# Mutating a minibinder against an ISAs1 family transposase

The target was an ISAs1 family transposase from Escherichia coli.

Target sequence: MELKKLMEHISIIPDYRQPWKVEHKLSDILLLTICAVISGAEGWEDIENFGETHLDFLKQYGDFENGIPVHDTIARVVSCISPAKFHECFINWMRDCHS

Starting binder sequence: QSLSDFEFFRRSFRPFFDLLIEIFKHMRSKGEKLSESEKKRRVIRLARRVASALKAGGIEITEEELEEIADDALDELREILQ

The predicted pose of the binder on its target:
């Protein structure tokens, strides 16, 4: 499944937050964000709303036992990722899907 | 070994479209119905977002090329979702 490959690529991105203080892993927040944006989300609140609406779908691929992160958390976490690193992960995923 | 910009775009769009298909299938399995116009709107938006991301990397496609990919995607989606 192409989404499993996506999770493998985004799981490589280091999470600089202290692990004992986070309720949602970086990879899970990215999974939520990517799926929402692909579905047409236009802002951080849209991404949160997508998560609430599609929780069952997201649980198939990520750990959302704590529910969906609030949009401020999504925005803060995604903003801390290097845009170049994030773009690199997408490019590598696209190439993996074509091999 | 270079690909044309259009072929690179088509190959880059495919995995995102496959994910959108999975999301639509999940919505259908829960009894949710999206109109044909809403499905079209989401497919076109996805194609534009992929094109915009690739433009930042120097890949450019025409509006006609984007419409061709979107139209092909919508035809495929119609067959998949029946």
């Amino acid at each position: 499944m192409e989404l499993k490959k996506l999770m493998e690529h985004i799981s490589i991105i280091p999470d600089y937050r202290q692990p004992w203080k986070v309720e949602h892993k970086l990879s899970d927040i990215l999974l939520l964000t990517i799926c929402a944006v692909i579905s047409g989300a236009e802002g951080w609140e849209d991404i949160e709303n997508f998560g609430e609406t599609h929780l069952d779908f997201l649980k198939q691929y990520g750990d959302f036992e704590n529910g969906i992160p609030v949009h401020d958390t999504i925005a803060r976490v995604v903003s801390c990722i290097s845009p170049a690193k994030f773009h690199e992960c997408f490019i590598n995923w696209m190439r993996d899907c074509h091999s | 070994q270079s690909l044309s910009d259009f072929e690179f775009f088509r190959r880059s769009f495919r995995p995102f479209f496959d994910l959108l298909i999975e999301i639509f299938k999940h919505m259908r399995s829960k009894g949710e119905k999206l109109s044909e116009s809403e499905k079209k709107r989401r497919v076109i938006r996805l194609a534009r977002r992929v094109a915009s991301a690739l433009k930042a990397g120097g890949i450019e496609i025409t509006e006609e090329e984007l419409e061709e990919i979107a139209d092909d995607a919508l035809d495929e989606l119609r067959e998949i979702l029946q």

All structures and binding outcomes here were predicted by computation, and none was measured.

## 1. Position 14

Changing the binder's R to Q at position 14 left predicted binding essentially unchanged. Neither side chain made a lasting contact with the target from this spot on helix 1. The starting sequence remained the working design.

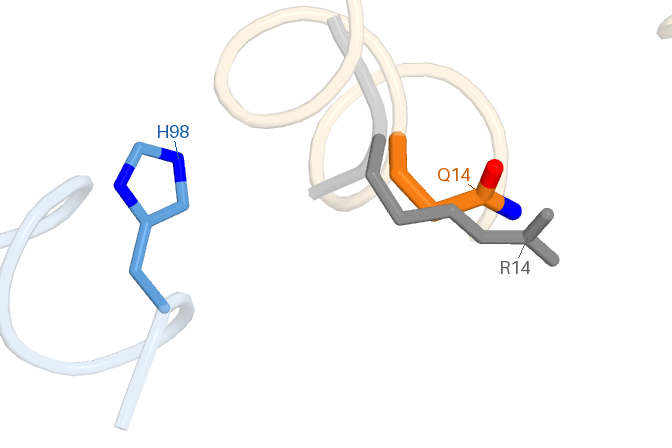
R to Q at position 14 near target H98, with the old side chain gray, the new one orange and the target blue. Only one of the repeated predictions is pictured each time, with dashes for its possible hydrogen bonds; only those that persist from model to model count as bonds in the text.

## 2. Positions 12, 22 and 49

This candidate combined S to V at position 12, E to W at position 22 and R to V at position 49, and was strongly disfavored by the calculation. Binder S12 had grazed target M94 and H98, E22 had rested against target M1, and R49 had hydrogen-bonded to the target backbone at V37 and A41. The candidate could not be placed reliably, so no single cause could be identified.

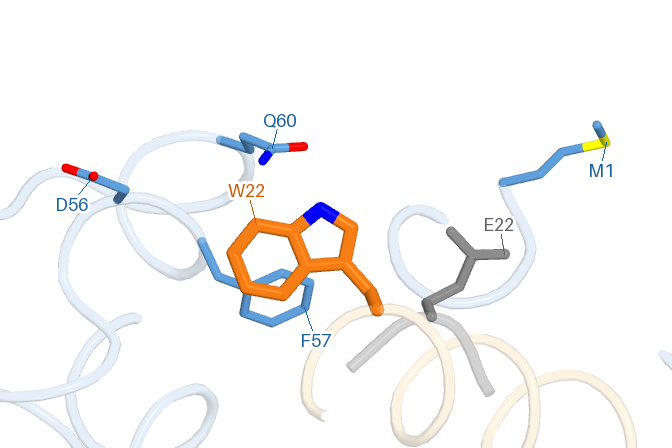
E to W at position 22, with target M1, D56, F57 and Q60.

## 3. Position 27

M to V at position 27 was predicted to diminish binding. Both side chains only brushed target H54, so the contacts did not explain the loss. Valine's poorer fit to helices may have contributed.

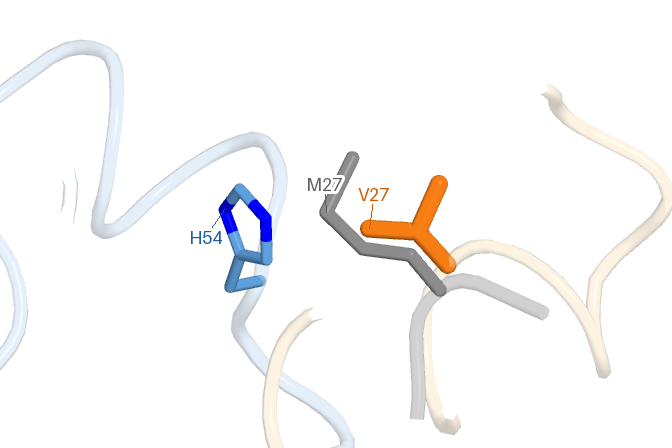
M to V at position 27, beside target H54.

## 4. Position 19

The mutation L to I at position 19 was predicted to boost binding greatly. From helix 1, leucine had contacted target L3, C35 and I38; isoleucine kept L3 and I38 and exchanged C35 for W93. Equally hydrophobic but branched nearer the backbone, it probably fitted this nonpolar patch better. The candidate became the working design.

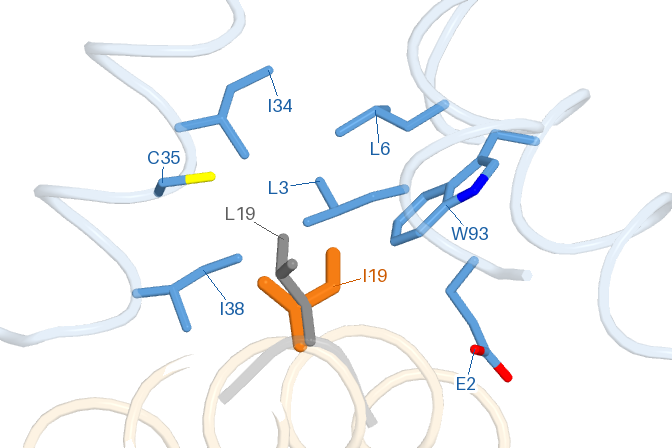
L to I at position 19, among target residues including L3, C35, I38 and W93.

## 5. Positions 12, 27 and 49

Together, S to A at position 12, M to R at position 27 and R to V at position 49 were heavily disfavored by the calculation. Binder positions 12 and 27 kept their contacts with target M94 and H54. On helix 2, however, V49 lost the arginine's hold on the target, including the hydrogen bonds to the V37 and A41 backbone. That was the likeliest cause, though it was not isolated.

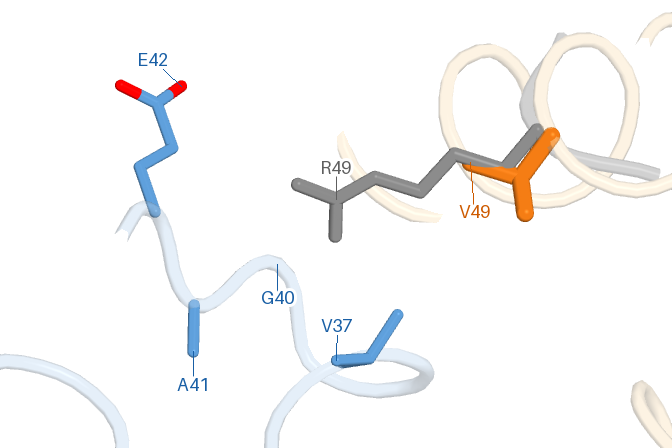
R to V at position 49, with target V37, G40, A41 and E42.

## 6. Position 12

S to Y at position 12 made no appreciable difference to predicted binding. Tyrosine lay against target M94, which serine had only skimmed, but the fuller contact apparently added little. The mutation was not kept.

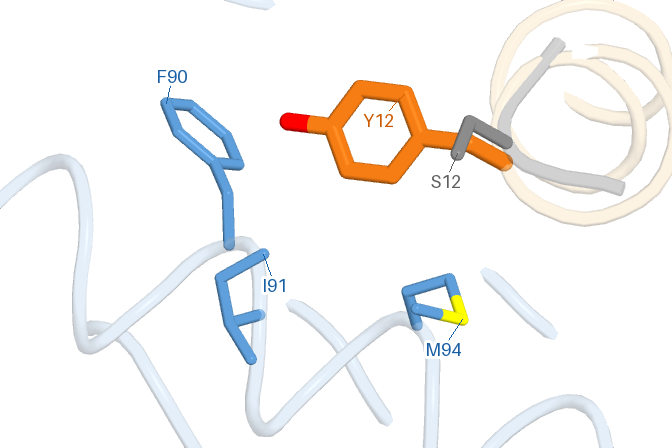
S to Y at position 12, with target F90, I91 and M94.

## 7. Positions 12, 27 and 49

A candidate carrying S to A at position 12, M to R at position 27 and R to E at position 49 was predicted to diminish binding sharply. No dependable complex emerged. Glutamate cannot donate the hydrogen bonds that binder R49 had made to the target backbone, and it might have repelled target E42, although the accompanying mutations could have contributed.

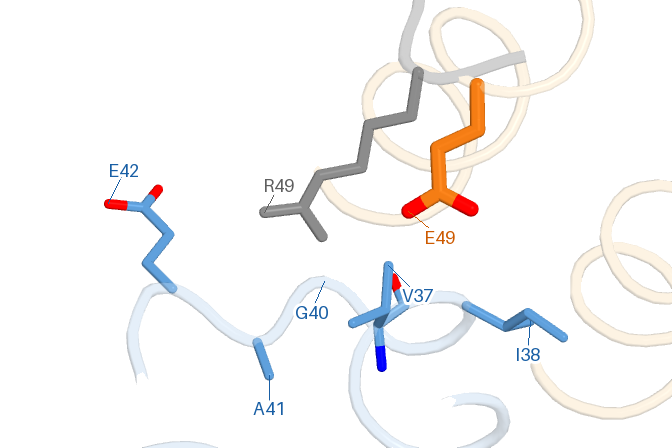
R to E at position 49, overlaid on the earlier design's pose near target V37, A41 and E42.

## 8. Positions 12, 49 and 50

S to L at position 12, R to K at position 49 and V to T at position 50 were jointly disfavored by the calculation. Binder L12 settled against target F90 and M94, while position 50 stayed out of contact. Binder K49 still met target V37 but lacked the backbone hydrogen bonds, suggesting that positive charge alone could not replace arginine's broad guanidinium group.

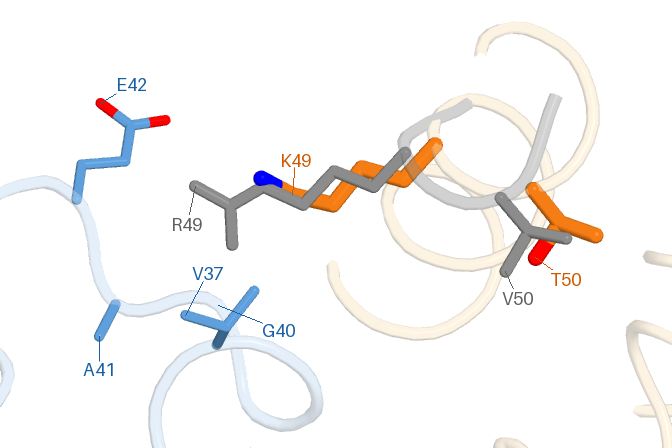
R to K at position 49 and V to T at position 50, with target V37, G40, A41 and E42.

## 9. Position 23

With I to R at position 23, predicted binding was greatly diminished, and the binder's placement became uncertain. Isoleucine had nestled against target C35, F50 and F57. That hydrophobic pocket was presumably a poor home for a long, charged side chain.

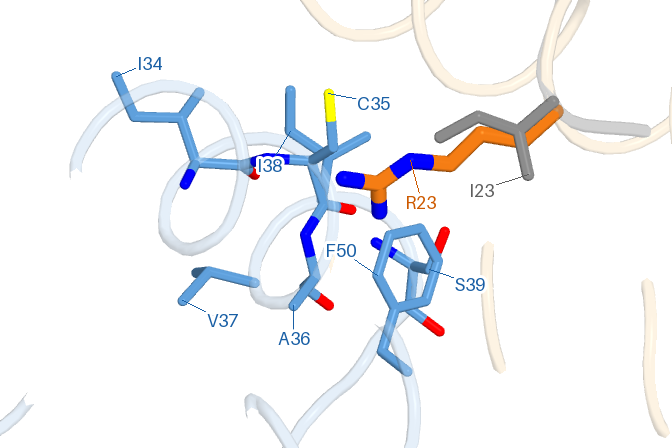
I to R at position 23, overlaid on the earlier design's pose near target C35, I38, S39 and F50.

## 10. Positions 16, 22 and 30

The combination of F to Y at position 16, E to D at position 22 and K to I at position 30 was strongly disfavored by the calculation. Binder Y16 retained target I38, F90, W93 and M94 as neighbors, and D22 retained target F57. Binder I30 gave up the salt bridge to target D56 and merely grazed T53. A hydroxyl in nonpolar surroundings or the lost charge pair could have been responsible, but the effects were not separated.

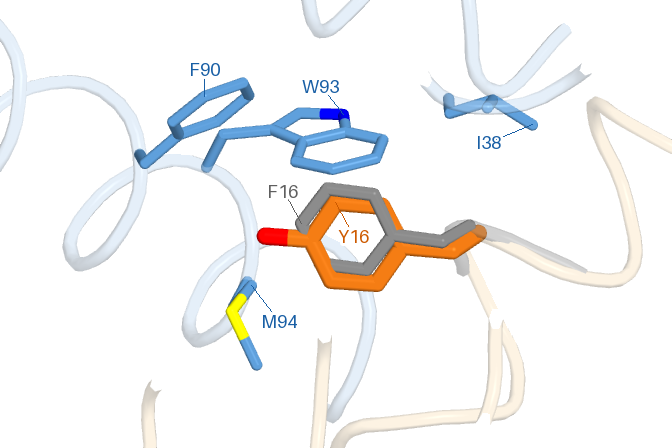
F to Y at position 16, with target I38, F90, W93 and M94.

## 11. Position 42

R to W at position 42, on helix 2, was predicted to diminish binding severely. Tryptophan pressed against target S39, which arginine had only brushed, while binder I23 lost contact with target C35 and F50. The bulky ring may have levered helix 1 away from that pocket.

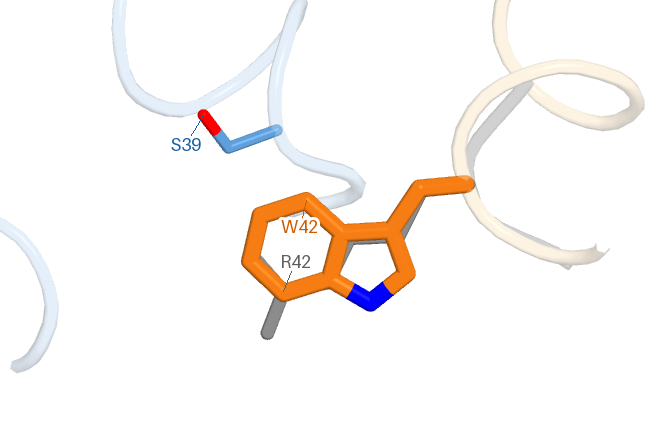
R to W at position 42, beside target S39.

## 12. Positions 15, 19 and 23

Here P to Y at position 15, I to Q at position 19 and I to Y at position 23 were made together, and the calculation heavily disfavored them. No trustworthy arrangement was found. The original residues had covered a hydrophobic stretch of the target that included C97, W93, I38 and F50. A polar amide and two large rings plausibly spoiled that fit.

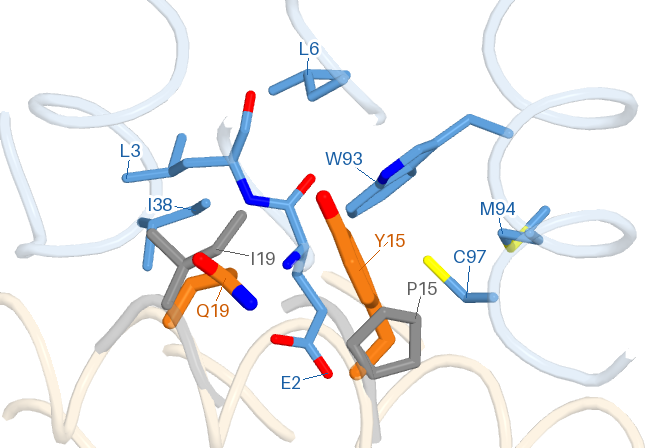
I to Q at position 19 and P to Y at position 15, overlaid on the earlier design's pose near target L3, I38, W93 and C97.

## 13. Positions 15, 22 and 49

P to G at position 15, E to L at position 22 and R to L at position 49 were predicted to diminish binding greatly. Binder G15 only skimmed target E2 and W93, whereas proline had sat against W93 and C97. Binder L22 kept its contact with target F57, but L49 lost the hydrogen bonds to the target backbone. The losses at either 15 or 49 could have mattered.

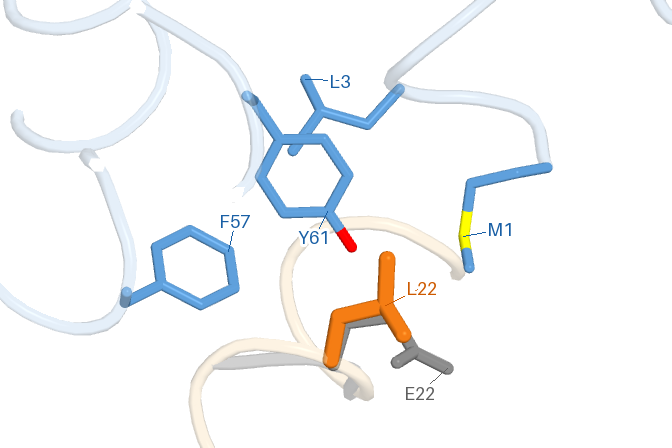
E to L at position 22, with target M1, L3, F57 and Y61.

## 14. Position 23

The mutation I to F at position 23 was strongly disfavored by the calculation. Phenylalanine kept target F50 and F57 and reached S39 and H54, but lost C35. Binder E22 also parted from target F57. The ring was hydrophobic, yet apparently too large to sit as isoleucine had.

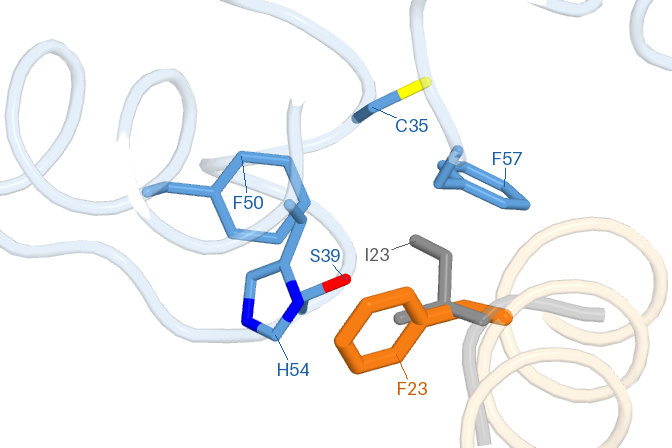
I to F at position 23, with target C35, S39, F50, H54 and F57.

## 15. Position 16

For F to L at position 16, the calculation showed no clear preference. Leucine held on to target I38, F90 and W93 and lost only M94, suggesting that this site needed nonpolar bulk more than an aromatic ring. The working design kept F16.

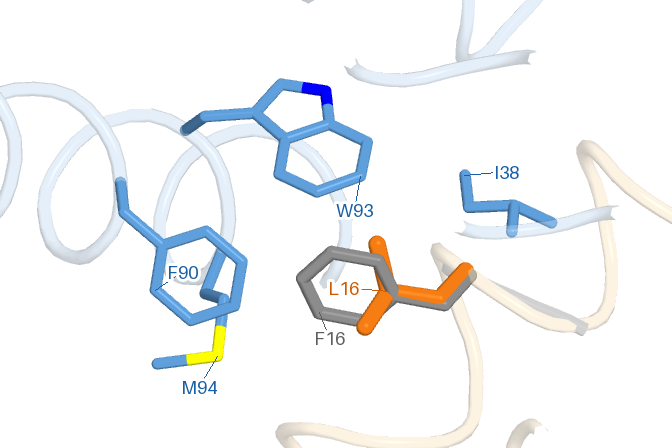
F to L at position 16, with target I38, F90, W93 and M94.

## 16. Position 23

I to M at position 23 was predicted to diminish binding sharply. Methionine preserved the contacts with target C35, F50 and F57 and added I38, so the contacts offered no explanation. Immobilizing its flexible chain may have cost more than holding a compact isoleucine in place.

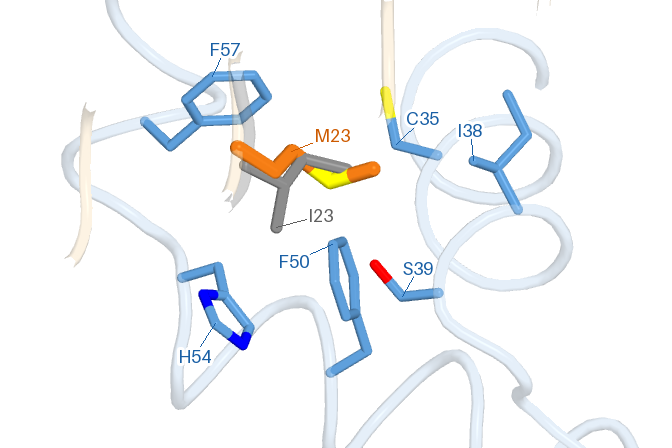
I to M at position 23, among target residues including C35, I38, F50 and F57.

## 17. Positions 11, 26 and 42

This candidate combined R to L at position 11, H to Y at position 26 and R to K at position 42, and was favored by the calculation. Binder L11 preserved the contact and backbone hydrogen bond with target H98. Binder Y26 lost histidine's hydrogen bond to target D56 but spread over H54 as well as D56 and F57, and binder K42 gained a hydrogen bond to the target backbone at S39.

The broader ring contact or the new bond may have helped, but neither was tested alone. Although binder K30 lost its salt bridge to target D56, all three mutations entered the working design.

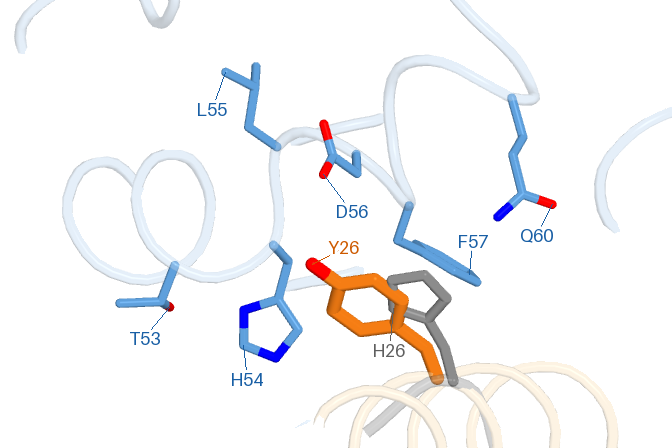
H to Y at position 26, among target residues including H54, D56 and F57.

## 18. Position 27

M to E at position 27 left predicted binding about level. Glutamate leaned on and hydrogen-bonded to target H54, which methionine had hardly reached, and the salt bridge between binder K30 and target D56 returned. The cost of stripping water from the carboxylate may have offset these gains. The mutation was not carried forward.

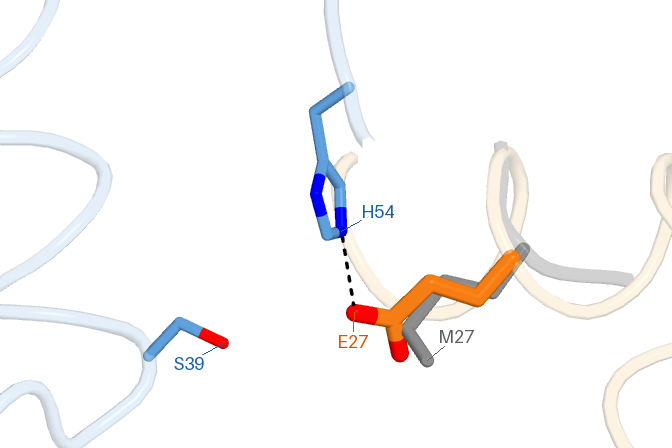
M to E at position 27, with target S39 and H54.

## The final design and the target's preferences

Candidate 17 was the best overall. It carried R to L at position 11, L to I at position 19, H to Y at position 26 and R to K at position 42. The calculation strongly favored it over the start and modelled its interface with confidence.

Final binder sequence: QSLSDFEFFRLSFRPFFDILIEIFKYMRSKGEKLSESEKKRKVIRLARRVASALKAGGIEITEEELEEIADDALDELREILQ

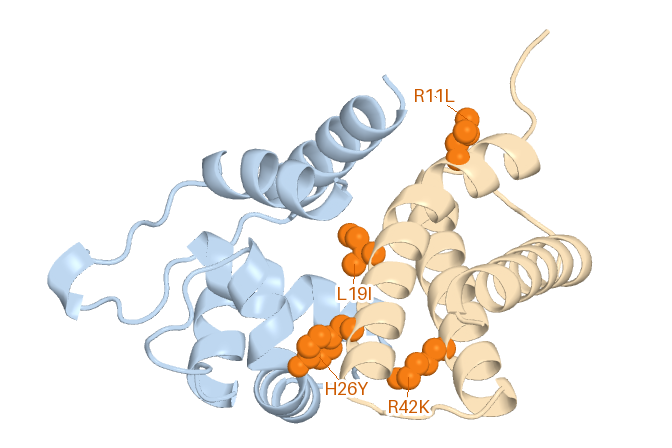
The final complex, with the target pale blue, the binder pale orange and side chains that differ from the start as orange spheres.

The predictions favored a closely fitted hydrophobic face on binder helix 1. Isoleucine was preferred to leucine at 19, against target L3, I38 and W93, and to arginine, phenylalanine or methionine at 23, against target C35, F50 and F57. Position 16 accepted phenylalanine or leucine. Binder P15, L20 and, on helix 2, L46 completed the nonpolar surface.

Around the target's G40 to E42 loop, the predictions favored hydrogen-bond donors on helix 2. Every candidate lacking binder R49 was disfavored, although each also carried other mutations. Binder R45, never varied, paired with target E42. Binder L11, Y26 and K42 were favored as a set, whereas extra contacts from positions 12 and 27 brought no clear gain.

The calculations argued against charge, extra bulk or flexibility at binder position 23, tryptophan at 42 and valine at 27, and, less directly, against giving up arginine at 49.